Engineer: The target is a type II toxin-antitoxin system RelE/ParE family toxin from Mammaliicoccus sciuri.

Target sequence: MRVYIEIVNKDLEKIRKSNSSTRNSVFGHISYLEGAGTEVRRPKADKVEKDIWELRPKKYRILYTYINNEAYLLVVFKKSGNKIPTKELELARKRLETLK

Starting nanobody, numbered sequentially along its chain: QVQLQESGGGLVQAGGSLRVSCAASGRTSSIGAMAWFRQAPGKEREFLAAMPYWLPAKYGDSVRGRFTISRDYAKNSVDLQLDGLRPEDTAVYYCAALGFANIFGDEDKVYYWGQGTQVTVSS

Analyst: All structures and binding outcomes here are computer predictions, not measurements.

Engineer: What does S30K do in the first trial?

Analyst: Computed binding goes down sharply. The binder's Ser30, in CDR1, rests against Arg2 and Tyr4 near the target's N-terminus. With lysine, the complex cannot be modelled reliably. A long, positive side chain may crowd this spot or be repelled by Arg2.

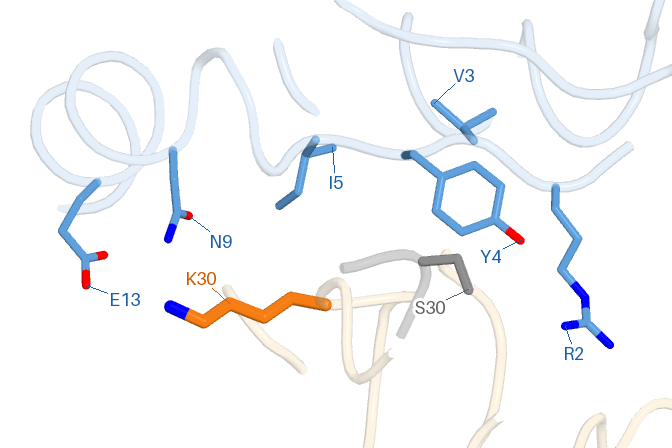
S30K is overlaid on the parent's pose near target Arg2, Tyr4 and Ile5, with the old side chain gray, the new one orange and target residues blue. Each close-up shows one of several predicted models, with close polar atoms joined by dashes; only those that persist from model to model count as bonds in the text.

Engineer: What about S29L, next door?

Analyst: It is a poorer predicted binder. Ser29 forms a backbone-to-backbone hydrogen bond with the target's Ile5, packs against Ile5 and Glu6, and hydrogen bonds to Glu6. Leucine touches Glu6 and Asn9 but loses those bonds, perhaps because its bulk pushes the backbones apart. Elsewhere, binder Ala101 gains packing on target Glu34, while binder Tyr53 loses its hydrogen bond to target Glu13.

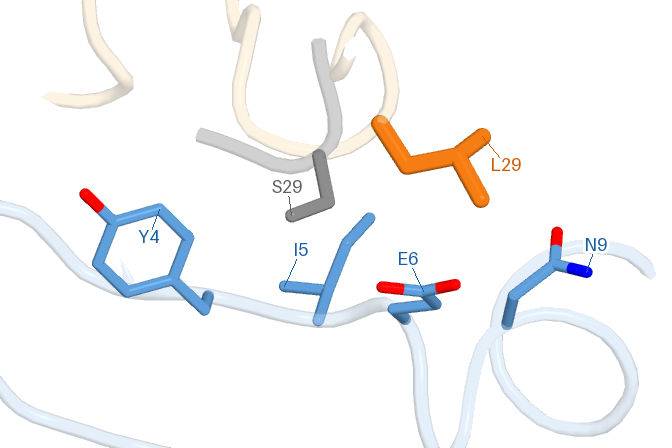
S29L is shown with target Ile5, Glu6 and Asn9.

Engineer: And F100H, in CDR3?

Analyst: That is predicted to be severely damaging. Phe100 lies against the target's Ile5, Ile30 and Ser31, and its backbone hydrogen bonds to Ser31 and Glu34. Histidine yields no dependable binding arrangement. Its smaller, more polar ring is probably a poor partner for the isoleucines.

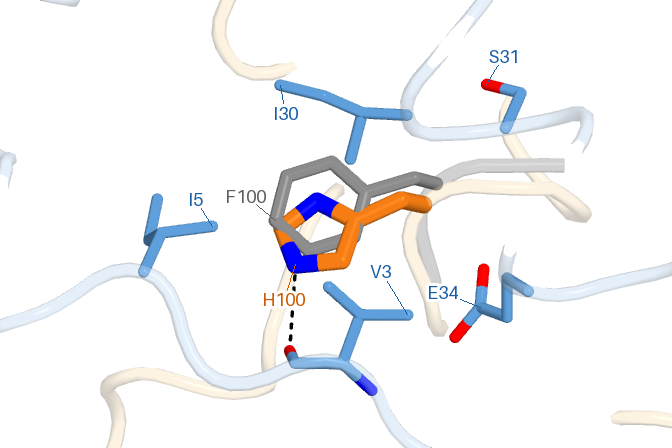
F100H is shown among target Ile5, Ile30, Ser31 and Glu34.

Engineer: How does F100W compare?

Analyst: The modelled interface improves, and this becomes the parent sequence. Trp100 keeps the phenylalanine's contacts, extends its packing to the target's Phe27 and Glu34, and adds a hydrogen bond to the backbone of Val3. The indole likely suits this site because it offers both a broad nonpolar face and an NH donor. The gain comes even though binder Tyr53 loses its bond to target Glu13.

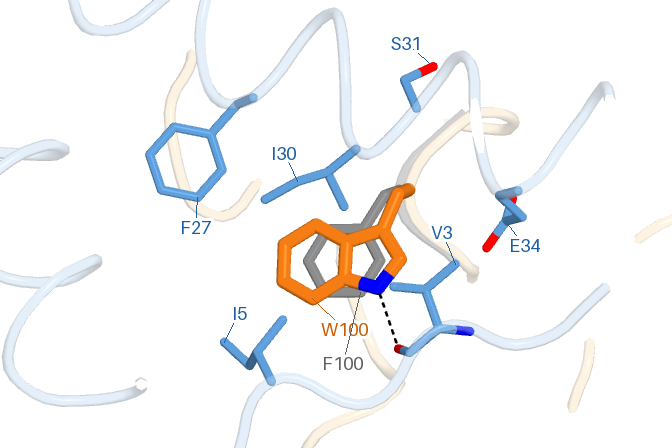
F100W is shown among target Val3, Ile5, Phe27, Ile30 and Glu34.

Engineer: With Trp100 in place, what happens with Y53L?

Analyst: Predicted affinity is lower. Tyr53, in CDR2, lies against Arg16 and Phe27 on the target's helical surface, whereas leucine only grazes Arg16. A flat aromatic ring can pack with both arginine and phenylalanine, and the shorter, branched leucine seems unable to span them.

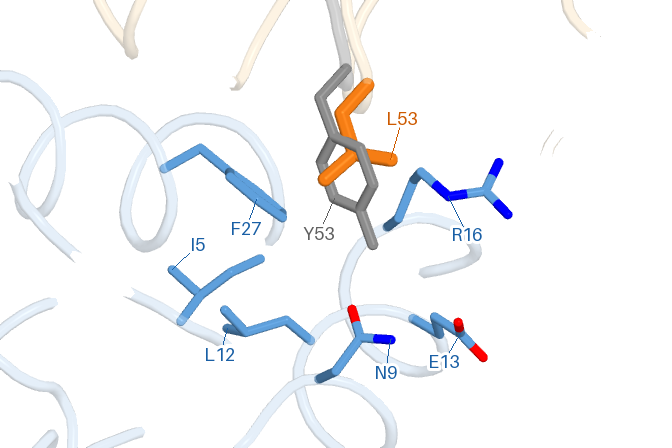
Y53L is shown near target Glu13, Arg16 and Phe27.

Engineer: Suppose the edits are Y53G+G99F.

Analyst: The modelled interface deteriorates badly, leaving no trustworthy pose. Glycine removes the ring that met the target's Arg16 and Phe27. Phenylalanine adds bulk in CDR3, where Gly99 just brushes target Glu34. Either edit could be responsible.

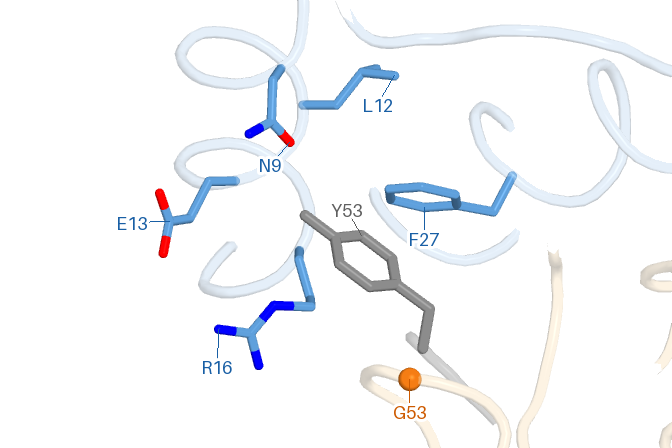
Y53G is overlaid on the parent's pose near target Arg16 and Phe27.

Engineer: Then G99I+Y112F?

Analyst: This pair makes a far poorer predicted binder, and its placement on the target is uncertain. In the parent sequence, CDR3's Tyr112 packs against the target's Arg2 and hydrogen bonds to it. Phenylalanine lacks the hydroxyl that may supply that bond, while isoleucine could restrict the loop at position 99. The trial cannot separate these effects.

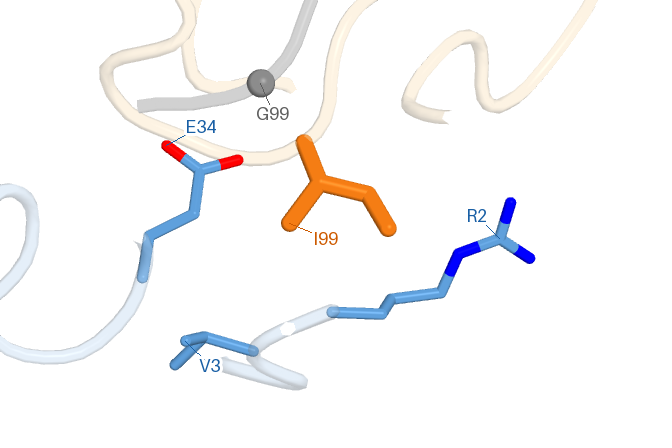
G99I is shown near target Arg2, Val3 and Glu34.

Engineer: How does R27K+Y53R fare?

Analyst: Computed binding falls steeply. Arg27, in CDR1, rests on the target's Tyr4 and Tyr72, and lysine keeps only Tyr4. Arg53 gives up the tyrosine's packing and merely skims target Ile5, Asn9, Glu13 and Arg16. Binder Trp54 also trades packing on target Arg23 for Leu12 and Arg16, and binder Trp100 loses target Phe27. The aromatic packing appears to be disrupted, though neither edit can be singled out.

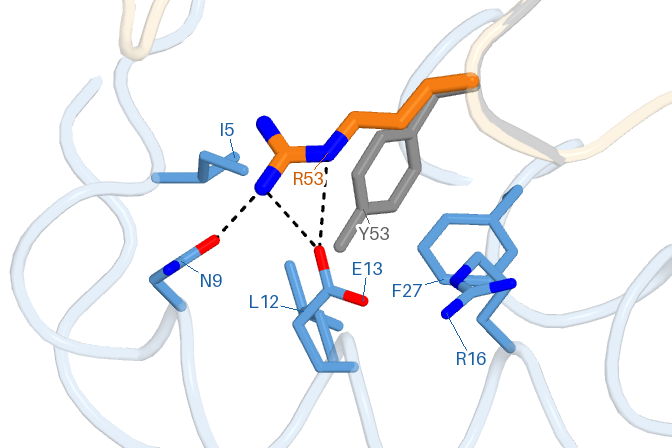
Y53R is shown near target Asn9, Glu13, Arg16 and Phe27.

Engineer: What comes of S29V+G99N?

Analyst: Predicted affinity is much lower, with no reliable model of the complex. Valine puts a branched, nonpolar group where serine lies along the target's Ile5 and Glu6. Asparagine takes away glycine's flexibility near target Glu34. Both are plausible causes.

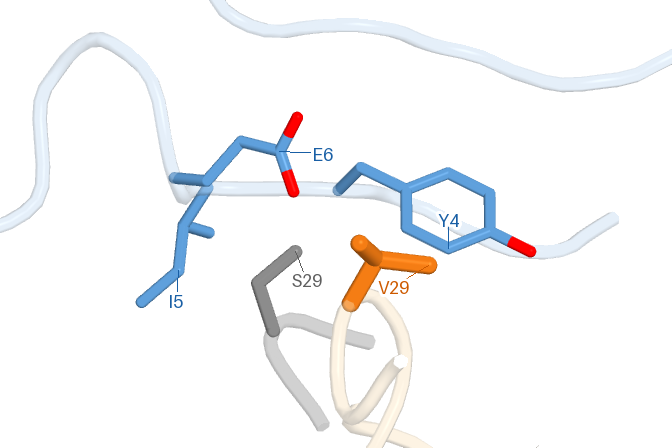
S29V is overlaid on the parent's pose beside target Tyr4, Ile5 and Glu6.

Engineer: And Y53N+Y111A?

Analyst: Together they are predicted to be highly damaging, and no convincing pose emerges. CDR3's Tyr111 packs against the target's Arg2 and hydrogen bonds to Glu34, roles an alanine side chain is unlikely to fill. Asn53 has no ring to offer target Arg16 and Phe27. Losing aromatic surface in separate patches may explain the drop, but each edit's share is unknown.

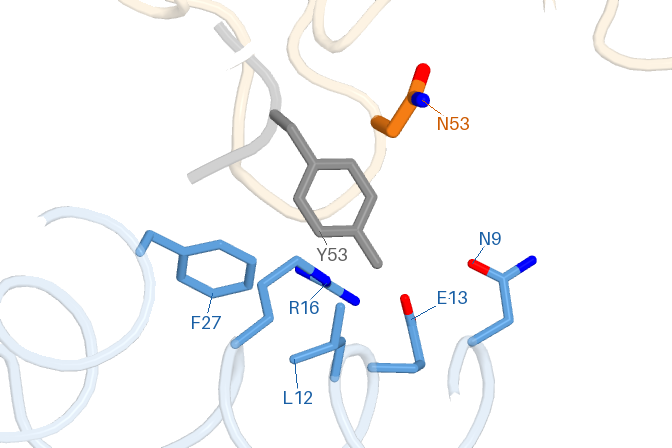
Y53N is shown near target Glu13, Arg16 and Phe27.

Engineer: What if we take R27F+S30K?

Analyst: The modelled interface deteriorates greatly, with no settled arrangement to inspect. Phenylalanine replaces the arginine lying against the target's Tyr4 and Tyr72, and lysine again sits at the position facing Arg2 and Tyr4. S30K alone was very damaging in the starting design, so this says little about Phe27 in the binder.

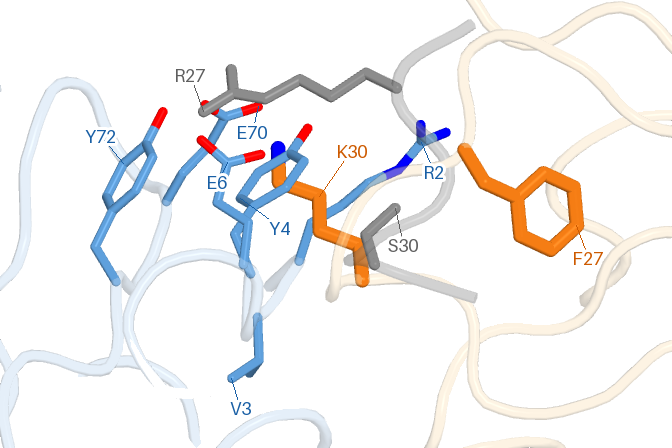
R27F+S30K is overlaid on the parent's pose near target Arg2, Tyr4, Glu70 and Tyr72.

Engineer: What does G99D do by itself?

Analyst: Computed binding goes down a long way, and the pose becomes uncertain. Glycine hardly contacts the target, but aspartate could bring a negative charge close to the target's Glu34. Since the variants with phenylalanine, isoleucine and asparagine also fared badly, albeit alongside other edits, a broader inference is that the loop needs glycine's small size or backbone freedom.

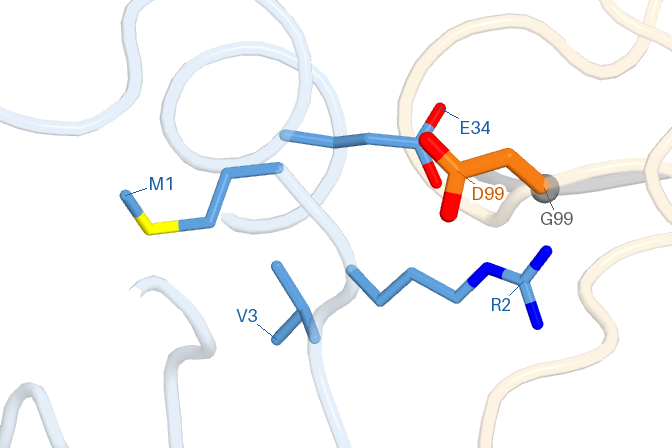
G99D is overlaid on the parent's pose near target Arg2, Val3 and Glu34.

Engineer: How about A101H, further along CDR3?

Analyst: It is a much poorer predicted binder. Ala101 hydrogen bonds through its backbone to the target's Glu34, and histidine keeps that bond, so the contacts do not explain the loss.

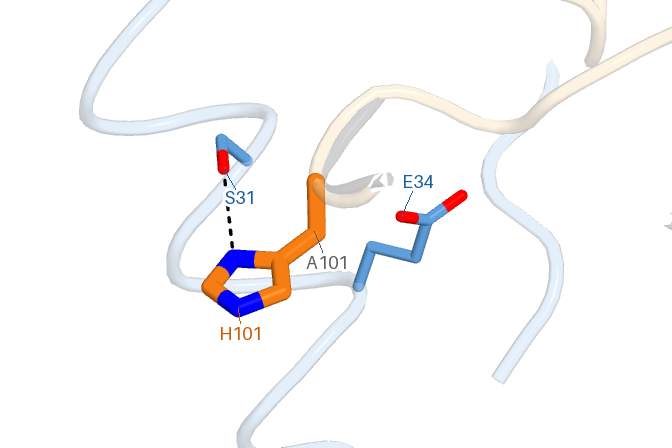
A101H is shown beside target Ser31 and Glu34.

Engineer: And W100K?

Analyst: Predicted affinity drops heavily, and the binder finds no credible position. Trp100 covers the target's Ile5, Phe27, Ile30, Ser31 and Glu34 and bonds to the Val3 backbone. Lysine is narrow and would probably carry its charge into a largely nonpolar patch. With the histidine result, this suggests the site prefers a large hydrophobic ring.

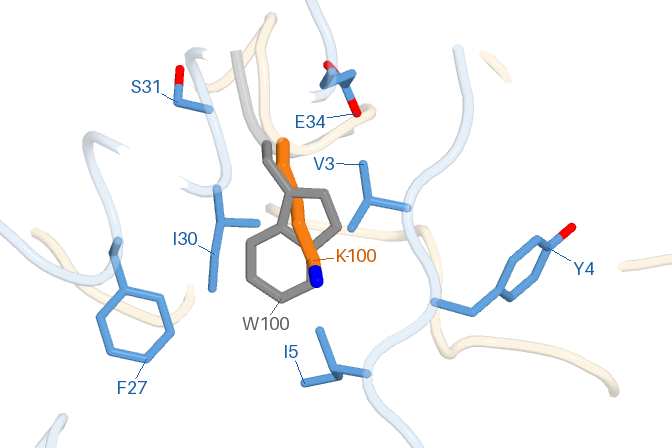
W100K is overlaid on the parent's pose among target Val3, Ile5, Phe27 and Ile30.

Engineer: What is the outcome for S29T?

Analyst: The modelled interface deteriorates. Threonine keeps serine's backbone pairing with the target's Ile5 and its packing on Ile5 and Glu6. It even makes a hydrogen bond to Glu6 that the parent sequence lacks. These contacts leave the decline unexplained, although every larger residue tried here has come in a poorer design.

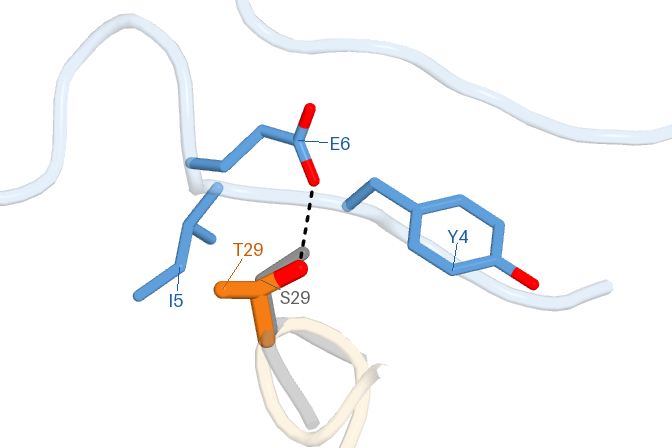
S29T is shown beside target Tyr4, Ile5 and Glu6.

Engineer: Where does Y111R leave us?

Analyst: It is predicted to be strongly damaging, with no dependable pose. Tyr111 links the target's Arg2 and Glu34 through packing and a hydrogen bond. Arginine might pair with Glu34, but it would also put a positive charge beside Arg2 and remove the aromatic ring, which may matter more.

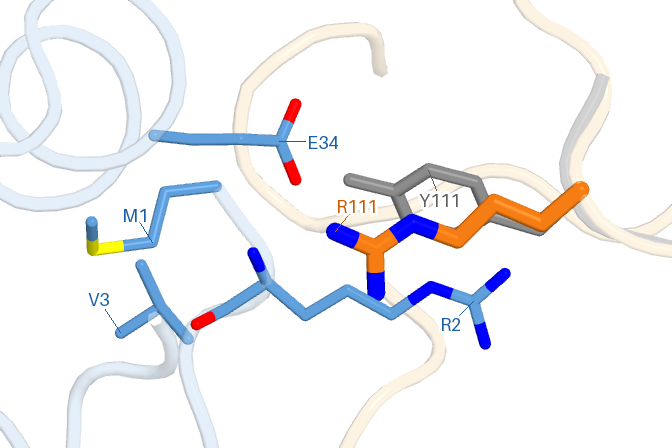
Y111R is overlaid on the parent's pose near target Arg2 and Glu34.

Engineer: And L98F+Y111W?

Analyst: Computed binding goes up, so both edits join the parent sequence. Trp111 packs against the target's Arg2 and Glu34, giving up tyrosine's hydrogen bond to Glu34. Position 98, in CDR3, makes no consistent target contact as leucine or phenylalanine. Binder Ser29 gains a hydrogen bond to the backbone of target Ile5, while binder Trp100 stops packing on Glu34 and Tyr112 stops packing on Arg2. The wider indole may cover this patch better, or Phe98 may support the loop, but neither edit is tested alone.

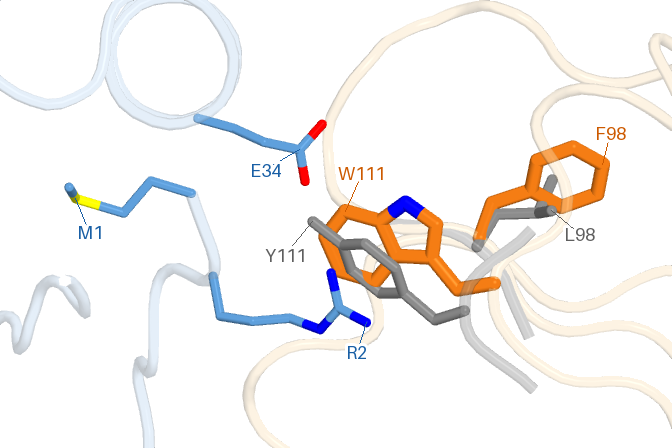
L98F+Y111W is shown near target Met1, Arg2 and Glu34.

Engineer: Which design comes out best overall?

Analyst: The one carrying L98F+F100W+Y111W. It is a far better predicted binder than the starting design, and its interface is modelled with confidence.

Final sequence: QVQLQESGGGLVQAGGSLRVSCAASGRTSSIGAMAWFRQAPGKEREFLAAMPYWLPAKYGDSVRGRFTISRDYAKNSVDLQLDGLRPEDTAVYYCAAFGWANIFGDEDKVWYWGQGTQVTVSS

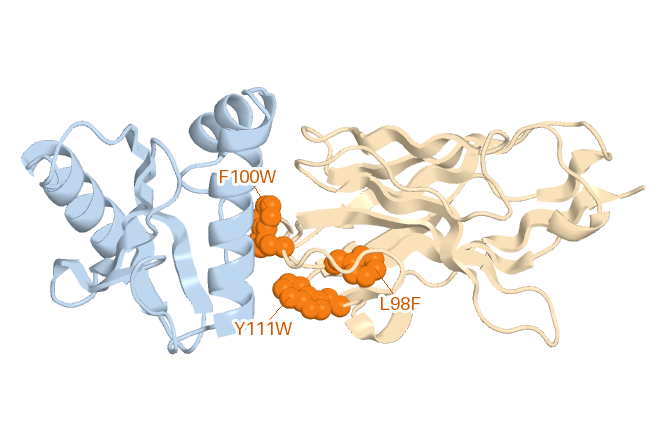
The final complex is shown with the target pale blue, the binder pale orange and the side chains changed from the start as orange spheres.

Engineer: So what does this target want from a binder?

Analyst: The predictions favor large aromatic side chains supported by small residues and backbone hydrogen bonds. The clearest preference is binder Trp100, which covers target Ile5, Phe27, Ile30 and Ser31 and bonds to the Val3 backbone. Binder position 111 appears to need an aromatic ring against target Arg2 and Glu34, with tryptophan favored in combination with Phe98. In CDR2, Tyr53 is preferred against target Arg16 and Phe27, beside the unedited Trp54 on target Arg23 and Phe27.

Along the target's N-terminal stretch, the predictions favor small serines at binder positions 29 and 30, with Ser29 pairing its backbone to Ile5. Near target Glu34, they favor keeping binder Gly99 and Ala101. In the final model, binder Arg27 packs on target Tyr4, forms a salt bridge with Glu70 and hydrogen bonds to Tyr72, while binder Tyr112 bonds to target Arg2, though neither is edited in isolation.

The predictions argue against positive side chains at binder positions 30 and 111 near target Arg2, smaller or charged replacements for the rings at 53 and 100, and added bulk at 29, 99 or 101.